Engineer: Which surface of the target, a Bacteroidales acylphosphatase, does this binder cover?

The target sequence is MKENLEIIVSGRVQGVGYRYFAQLKASDHQISGFVRNLPSGEVMVVAEGEQPDLETFLDHLKNGPTRAVVSKVTVSRSPFTGNWTGFSVKY

The starting minibinder, 89 residues long, is SEEKKKELLAELLAILIESGDVDPEKAKEALEAIKNSDIEKAALLLARIAEEKDYDEAFDLIDFIMDSDNPEEVKKKIEELKESAKKRQ

In silico complex, binder last:
Amino acid sequence: MKENLEIIVSGRVQGVGYRYFAQLKASDHQISGFVRNLPSGEVMVVAEGEQPDLETFLDHLKNGPTRAVVSKVTVSRSPFTGNWTGFSVKY
Amino acid sequence: SEEKKKELLAELLAILIESGDVDPEKAKEALEAIKNSDIEKAALLLARIAEEKDYDEAFDLIDFIMDSDNPEEVKKKIEELKESAKKRQ
């Protein structure tokens, strides 16, 4: 079963390679969507894929890259859309 | 500018290669992306290389290269990385 996740990651998560970390893990787990920095200092991820792959991907996001400090991860779930064929870093 | 990002990515690739244990085919692919001005592809390839080497300082610099409007500041960080890499040999 495929699903759409909108994920907001809070903490020290910008300027630490978080977006590229997300891209690498998305590629590893067949996740489509995108990641971007928010003006708030948070990181937004939109992720689509199979539910088991999404759960693994989410676990990675909760850890983050070595220099990140992830304090909170908020997840909103919705039906799969199919709007993306890959995973991109947005600026 | 895109040309300055290209230059900075090339310098980071050189640091990664010099640190050792880089797959020659991945390094060639990254260099080709840089030469073709495929900046996003180059950044992603460098990120994969840095992750596989657990080279945290190099990994962080990719964000600065791609987001920074101040290439001289990024260049300074790259020079500091070069010196740090030599001391760890």
């Amino acid at each position: 079963m495929k699903e759409n996740l909108e994920i907001i990651v809070s903490g020290r998560v910008q300027g630490v390679g978080y977006r590229y970390f997300a891209q690498l893990k998305a590629s590893d787990h067949q996740i489509s969507g995108f990641v971007r920095n928010l003006p708030s200092g948070e990181v937004m991820v939109v992720a689509e894929g199979e539910q088991p792959d999404l759960e693994t991907f989410l676990d990675h996001l909760k850890n983050g890259p070595t220099r990140a400090v992830v304090s909170k991860v908020t997840v909103s779930r919705s039906p799969f859309t199919g709007n993306w064929t890959g995973f991109s870093v947005k600026y | 500018s895109e040309e300055k990002k290209k230059e900075l990515l090339a310098e980071l690739l050189a640091i990664l290669i010099e640190s050792g244990d880089v797959d020659p085919e991945k390094a060639k692919e990254a260099l080709e992306a840089i030469k073709n001005s495929d900046i996003e592809k180059a950044a992603l390839l460098l990120a994969r290389i840095a992750e596989e080497k657990d080279y945290d300082e190099a990994f962080d610099l990719i964000d600065f290269i791609m987001d920074s409007d101040n290439p001289e500041e990024v260049k300074k960080k790259i020079e500091e990385l070069k010196e740090s890499a030599k001391k760890r040999q």

Analyst: It covers an exposed helix and the neighboring loops. The target's Tyr20, Phe21 and Leu24 form a hydrophobic patch, bordered by its charged Arg19, Lys25, Asp28 and Arg67. The binder lays its third and fourth helices across this surface. All structures and outcomes here are a structural model's predictions, plausible but never checked by measurement.

Engineer: I'll compare each variant with the parent sequence, meaning the best binder so far. How would Ala47Ile change engagement with the target?

Analyst: It weakens predicted engagement. Ala47, in the third helix, only grazes target Tyr20 and Leu24, and with isoleucine the binder has no reliable placement. A branched side chain may fit poorly here.

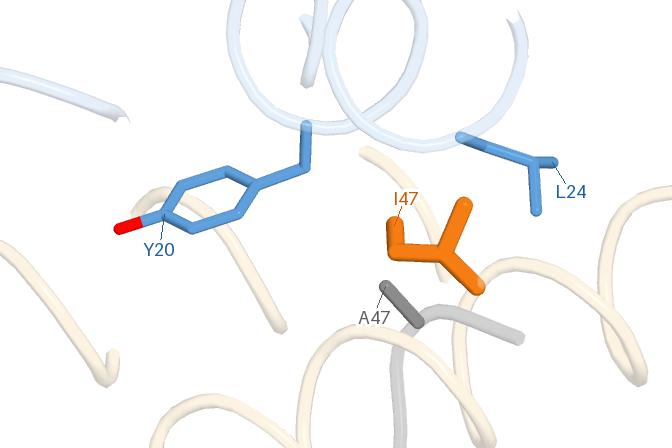
Ala47Ile near target Tyr20 and Leu24, with the old side chain gray, the new one orange and target residues blue. These views use one predicted model apiece and draw its polar contacts as dashes; the text follows the consensus of the predictions, so the two can differ.

Engineer: Is the interaction likely to be reinforced by Glu40Lys, Phe59Ala and Phe64Lys?

Analyst: No, likely undermined. Glu40 rests on target Tyr91, Phe64 skims target Gly15, and Phe59, in the fourth helix, covers the hydrophobic patch. The variant's position is uncertain. Losing that cover could be responsible, but the swaps aren't separated.

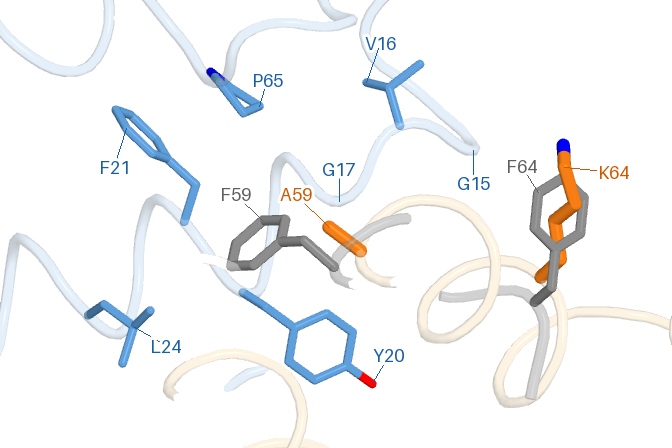
Phe59Ala and Phe64Lys, with target Gly15, Tyr20, Phe21 and Leu24.

Engineer: Would you keep the Asp60Glu variant or drop it?

Analyst: Keep it; predicted binding improves, so it becomes the parent sequence. Both acids touch target Val16 and form a salt bridge with target Arg67, though glutamate no longer packs against that arginine. Its extra reach may ease the charge pairing, but the contacts alone don't explain the gain.

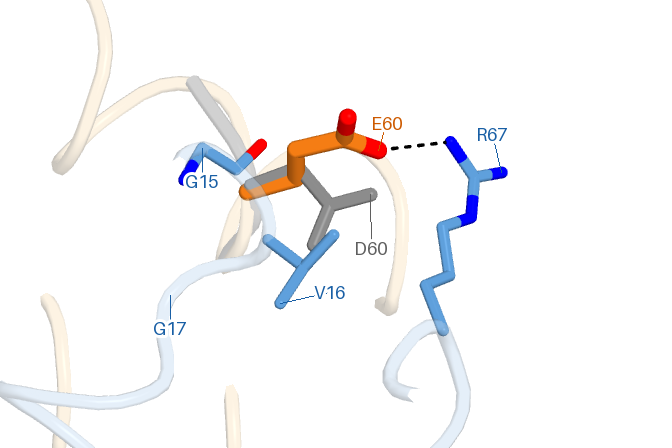
Asp60Glu beside target Val16 and Arg67.

Engineer: Is this binder improved by Glu51Asp, Asp54Lys and Asp56Gly?

Analyst: It appears not; predicted binding hardly changes, and the parent sequence stays. The shorter Asp51 still reaches target Leu24 and Lys25, while loop position 54 has no lasting contact either way. Gly56 gives up a hydrogen bond to target Thr66, and binder Phe59 slips off target Leu24, at no evident net cost.

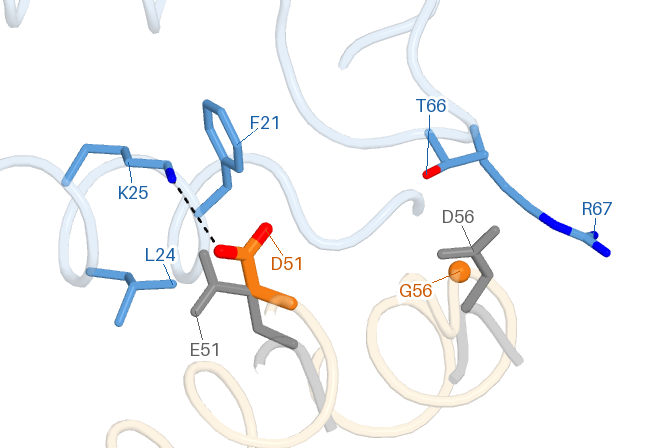
Glu51Asp and Asp56Gly, with target Leu24, Lys25 and Thr66.

Engineer: What would Arg48Trp, Asp63Leu and Asp67Gln do to engagement?

Analyst: They weaken it sharply in the prediction, leaving no dependable arrangement. Arg48 pairs with target Asp28, both aspartates pair with target Arg19, and Asp63 also hydrogen-bonds to the backbone of target Gly17. Neutral replacements cannot make those salt bridges, which probably matters.

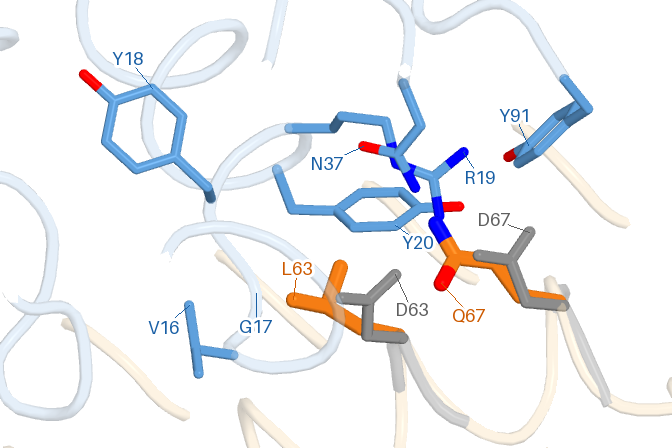
Asp63Leu and Asp67Gln overlaid on the parent sequence's pose, near target Gly17 and Arg19.

Engineer: Are Glu51Asp, Asp56Gly and Phe59Gln likely to reinforce the interaction?

Analyst: Yes, likely greatly reinforced, and all three carry forward. Gln59 leaves the hydrophobic patch, lies against target Pro65 and hydrogen-bonds to target Thr66, including its backbone, while Gly56 lets go of that threonine. Asp51 adds contact with target Phe21, and binder Glu60 gains a salt bridge to target Arg12. The other two swaps were neutral alongside Asp54Lys, which points to glutamine's amide without strictly isolating it.

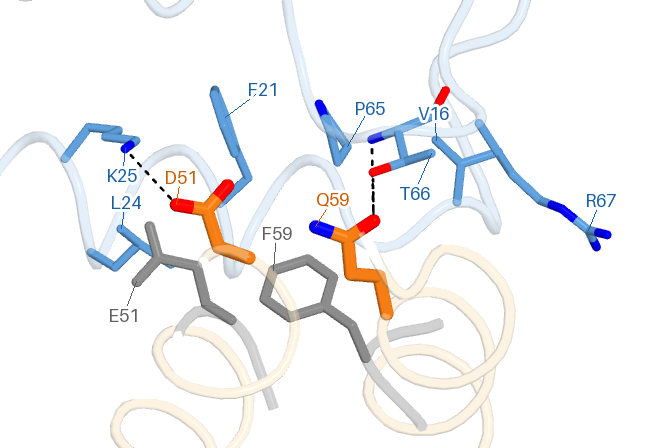
Phe59Gln and Glu51Asp, with target Phe21, Lys25, Pro65 and Thr66.

Engineer: Keep or drop Glu11Ile, Ala47Met and Asp54Lys?

Analyst: Keep them; modelled binding improves, giving a new parent sequence. Ala47 reaches only target Tyr20, whereas Met47 spans target Gly17, Tyr20, Phe21 and Leu24. Position 11 is off the interface and 54 is marginal, so methionine is the likeliest contributor. Unlike the earlier isoleucine, it is unbranched, and it may also benefit from the room binder Phe59 has vacated.

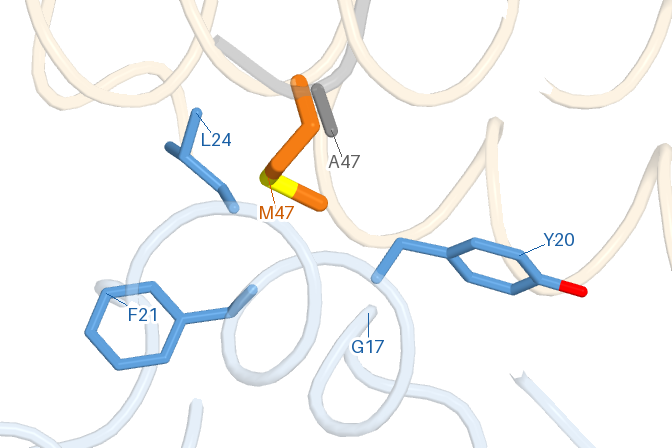
Ala47Met with target Gly17, Tyr20, Phe21 and Leu24.

Engineer: Do Glu57Gly, Gln59Gly and Asp63Tyr improve the binder?

Analyst: It appears not; predicted binding worsens greatly, with no clear docking position. Glu57 only brushes target Arg67, but Gln59 bonds to target Thr66 and Asp63 to target Gly17 and Arg19. Besides removing those side chains, the variant adds two glycines that could loosen the fourth helix.

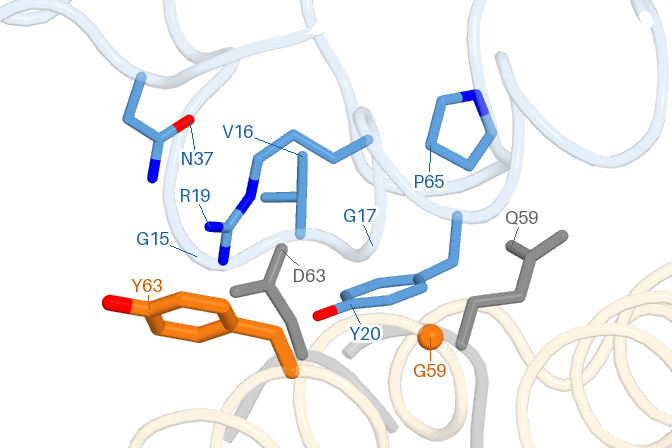
Asp63Tyr and Gln59Gly overlaid on the parent sequence's pose, near target Gly17, Arg19 and Pro65.

Engineer: How would Leu44Met change engagement?

Analyst: It leaves predicted engagement about the same, so leucine stays. Both side chains lie against target Gln23 and Leu24, suggesting that either medium-sized hydrophobic residue serves.

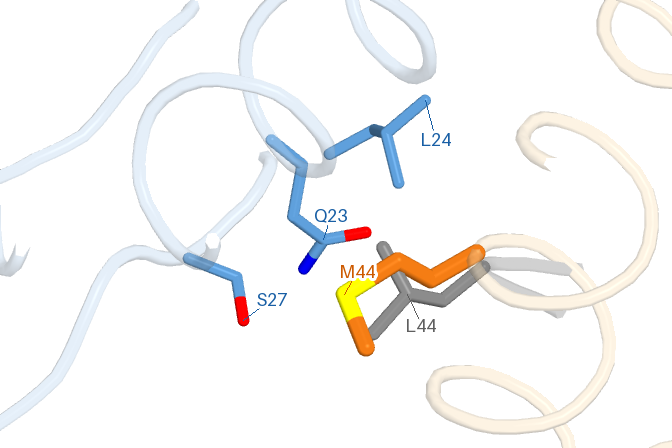
Leu44Met beside target Gln23 and Leu24.

Engineer: Is the interaction likely to be reinforced by Arg48Leu, Glu57Trp and Asp67Phe?

Analyst: No, likely severely undermined, and the model cannot place the binder reliably. Hydrophobic groups replace the charged partners of target Asp28 and Arg19, along with the acid near target Arg67. This rim seems to need complementary charges, though no single swap can be blamed.

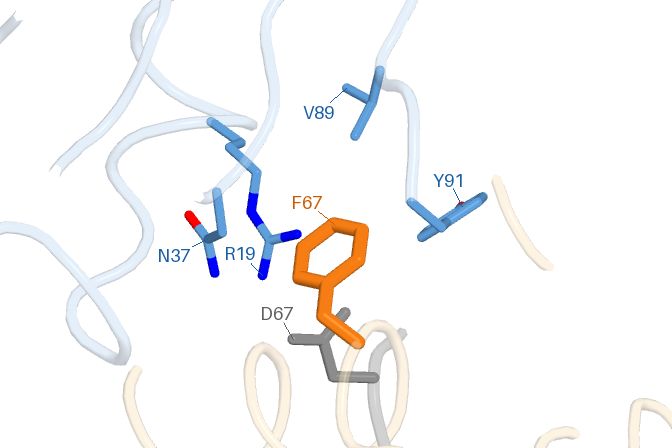
Asp67Phe near target Arg19 and Tyr91.

Engineer: Would you keep a variant with Glu40Trp, Lys54Gln, Glu60Gln and Met66Asp?

Analyst: Drop it; predicted binding suffers badly. Trp40 finds target Gln23 and Val89, and position 54 stays marginal. Gln60 hydrogen-bonds to target Gly15 and Arg67 but forfeits the salt bridges to target Arg12 and Arg67. Asp66 bonds to target Tyr20 and Tyr91, putting a charge where methionine lay on Tyr20. Binder Asp63 also loses target Gly15. The new bonds apparently don't repay the losses.

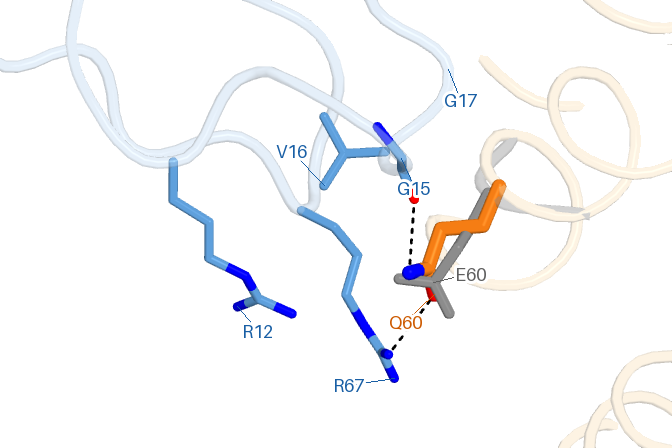
Glu60Gln with target Arg12, Gly15 and Arg67.

Engineer: Is the binder improved by Ile15Val, Ser37Gly, Glu40Asp and Gln59Trp?

Analyst: It appears not; modelled binding is much worse, and the complex is poorly defined. Ile15 and Ser37 are off the interface and Glu40 is at its edge, so suspicion falls on losing Gln59's hydrogen bonds to target Thr66.

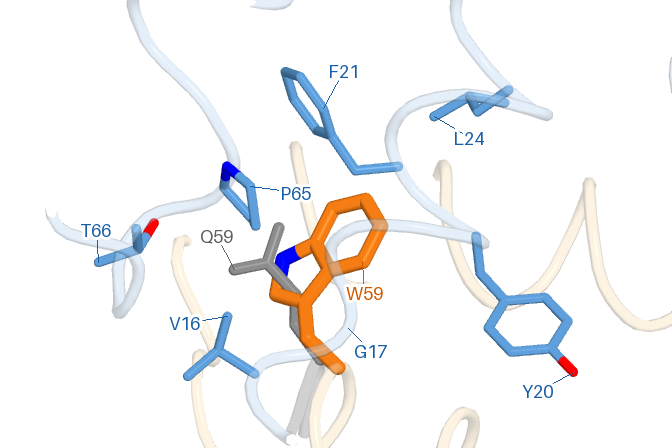
Gln59Trp near target Phe21, Pro65 and Thr66.

Engineer: How would Ala43Val, Ile49Val, Asn70Ser and Leu81Thr affect engagement?

Analyst: They strengthen predicted engagement, and all four join the parent sequence. Val43 sits against target Tyr20, which alanine scarcely reaches, plausibly filling a small gap. Binder Glu40 gains a hydrogen bond to target Gln23 as binder Leu44 loses touch with it. The other three positions make no lasting target contact, but indirect effects remain possible.

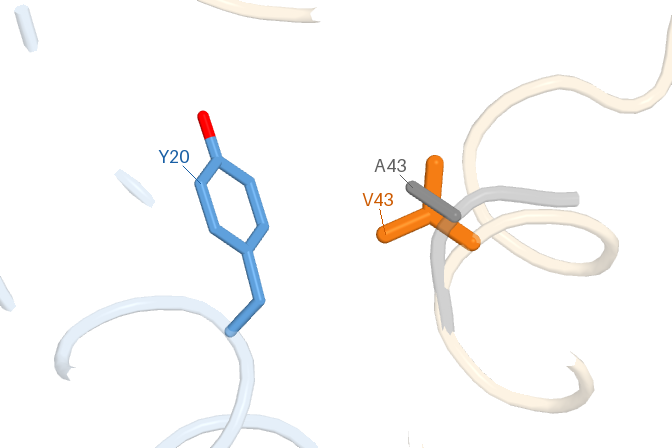
Ala43Val beside target Tyr20.

Engineer: Would Ala14Glu, Gly56Asp and Gln59Trp reinforce the interaction?

Analyst: No, they likely undermine it heavily. Position 14 is remote, and Asp56 regains a hydrogen bond to target Thr66. Trp59, however, abandons that threonine and spreads over the hydrophobic patch, while binder Met47 loses target Gly17, Tyr20 and Phe21. The two large side chains seem to compete for one surface.

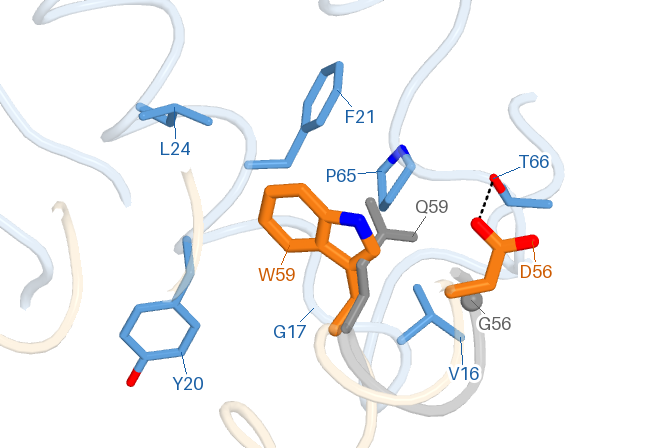
Gln59Trp and Gly56Asp, with target Tyr20, Phe21, Leu24 and Thr66.

Engineer: Keep or drop Glu40Ser, Val43Tyr, Glu57Lys and Ile62Leu?

Analyst: Drop them; expected binding falls steeply, with no trustworthy placement. In the parent sequence, Glu40 bonds to target Gln23, Glu57 pairs with target Arg67, and Val43 and Ile62 lean on target Tyr20. Tyrosine may be too bulky there, and lysine may repel the arginine.

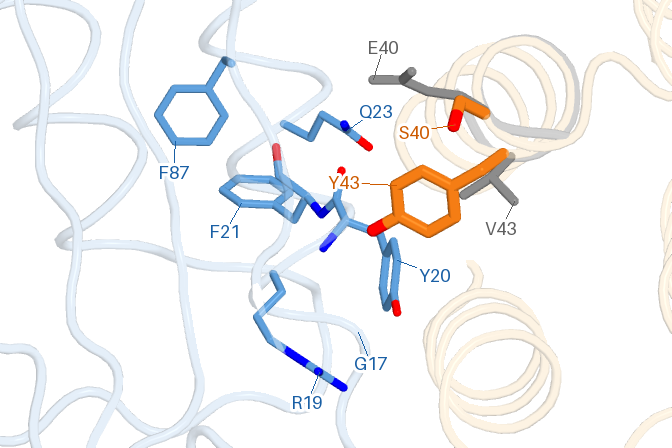
Glu40Ser and Val43Tyr overlaid on the parent sequence's pose, near target Tyr20 and Gln23.

Engineer: Is the binder improved by Ala14Lys?

Analyst: It appears not; the prediction barely moves, so alanine stays. Neither residue at this first-helix position makes lasting contact with the target.

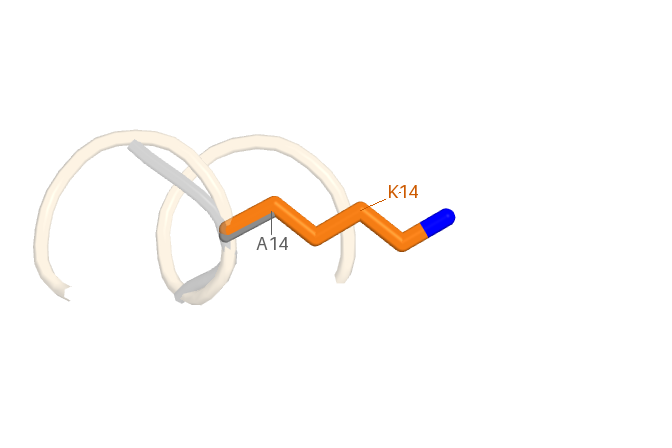
Ala14Lys, with no target residue near enough to show.

Engineer: How would Lys54Thr, Gln59Met and Asp63Asn change engagement?

Analyst: They greatly weaken predicted engagement, and the binder's position becomes uncertain. Lys54 is peripheral, but methionine lacks Gln59's amide for target Thr66, and asparagine lacks Asp63's charge for target Arg19. Similar size seems insufficient at one or both positions.

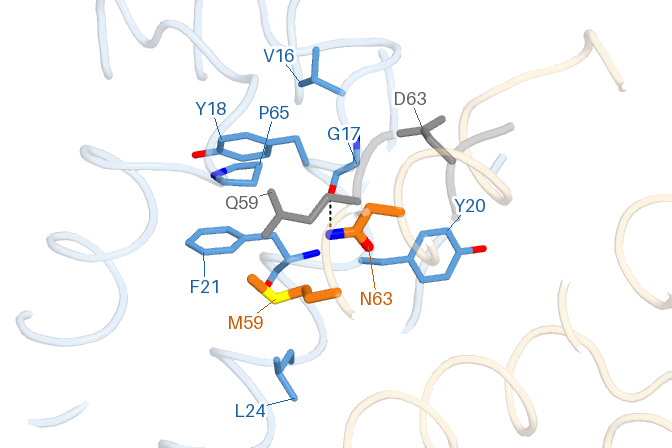
Asp63Asn and Gln59Met, with target Gly17, Tyr20 and Pro65.

Engineer: Is the interaction likely to be reinforced by Met47Ala, Lys54Tyr, Gly56Asp and Gln59Trp?

Analyst: No, likely much undermined. Trp59 covers target Gly17, Tyr20, Phe21 and Pro65, Ala47 retains only target Leu24, and Tyr54 stays marginal. Asp56 bonds to target Thr66 and Arg67, but binder Asp51 loses target Phe21 and binder Glu60 loses target Val16. Removing methionine doesn't rescue tryptophan, so crowding is probably not the whole story; glutamine's hydrogen bonds are missing in both cases.

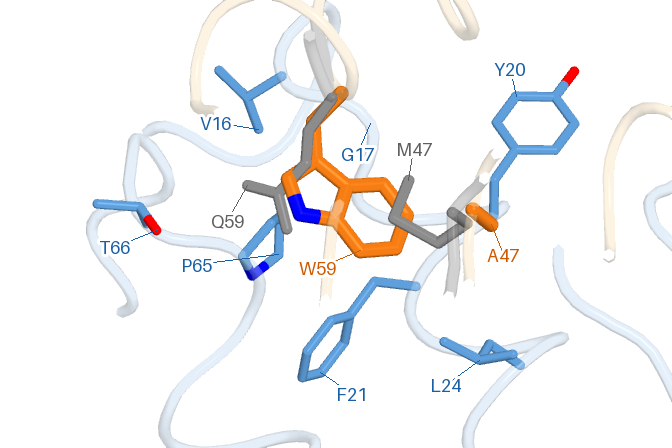
Gln59Trp and Met47Ala, with target Tyr20, Phe21, Leu24 and Thr66.

Engineer: Which design comes out best overall?

Analyst: The parent sequence established by Ala43Val and its companion swaps. It has a confidently modelled interface and is predicted to bind far better than the start.

Its sequence is SEEKKKELLAILLAILIESGDVDPEKAKEALEAIKNSDIEKAVLLLMRVADEKKYGEAQELIDFIMDSDSPEEVKKKIEETKESAKKRQ

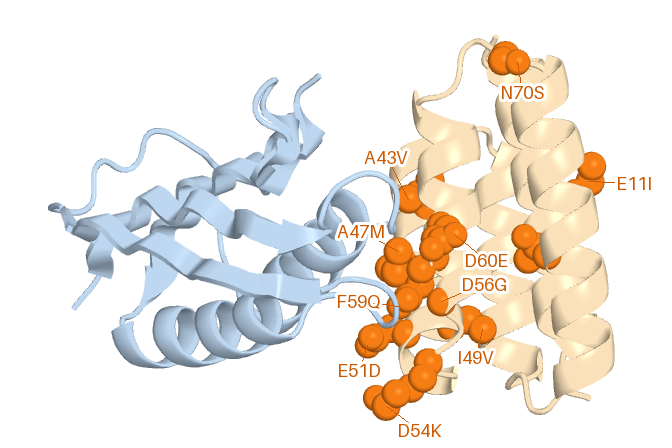
The final complex, with the target pale blue, the binder pale orange and side chains that differ from the start as orange spheres.

Engineer: So what does this target want from a binder?

Analyst: The predictions favor a hydrophobic center with well-matched polar edges. Flexible binder Met47 covers the target's Tyr20, Phe21 and Leu24. Binder Val43, Ile62 and Met66 add packing on that tyrosine, and leucine or methionine at binder position 44 meets that leucine.

At binder position 59, they favor glutamine, which hydrogen-bonds to target Thr66. Around the rim, they favor acids at binder positions 57 and 60 for target Arg67, with Glu60 also reaching target Arg12. Binder Asp63 and Asp67 face target Arg19, and Asp63 also holds the backbone of target Gly17. An acid at binder position 51 meets target Lys25, binder Arg48 meets target Asp28, and binder Glu40 bonds to target Gln23.

They disfavor replacing binder Gln59, putting bulky aromatics at binder positions 43 or 59, and neutralizing or reversing the rim's paired charges. Most of that evidence comes from combined swaps, so the overall pattern is firmer than any one residue's share.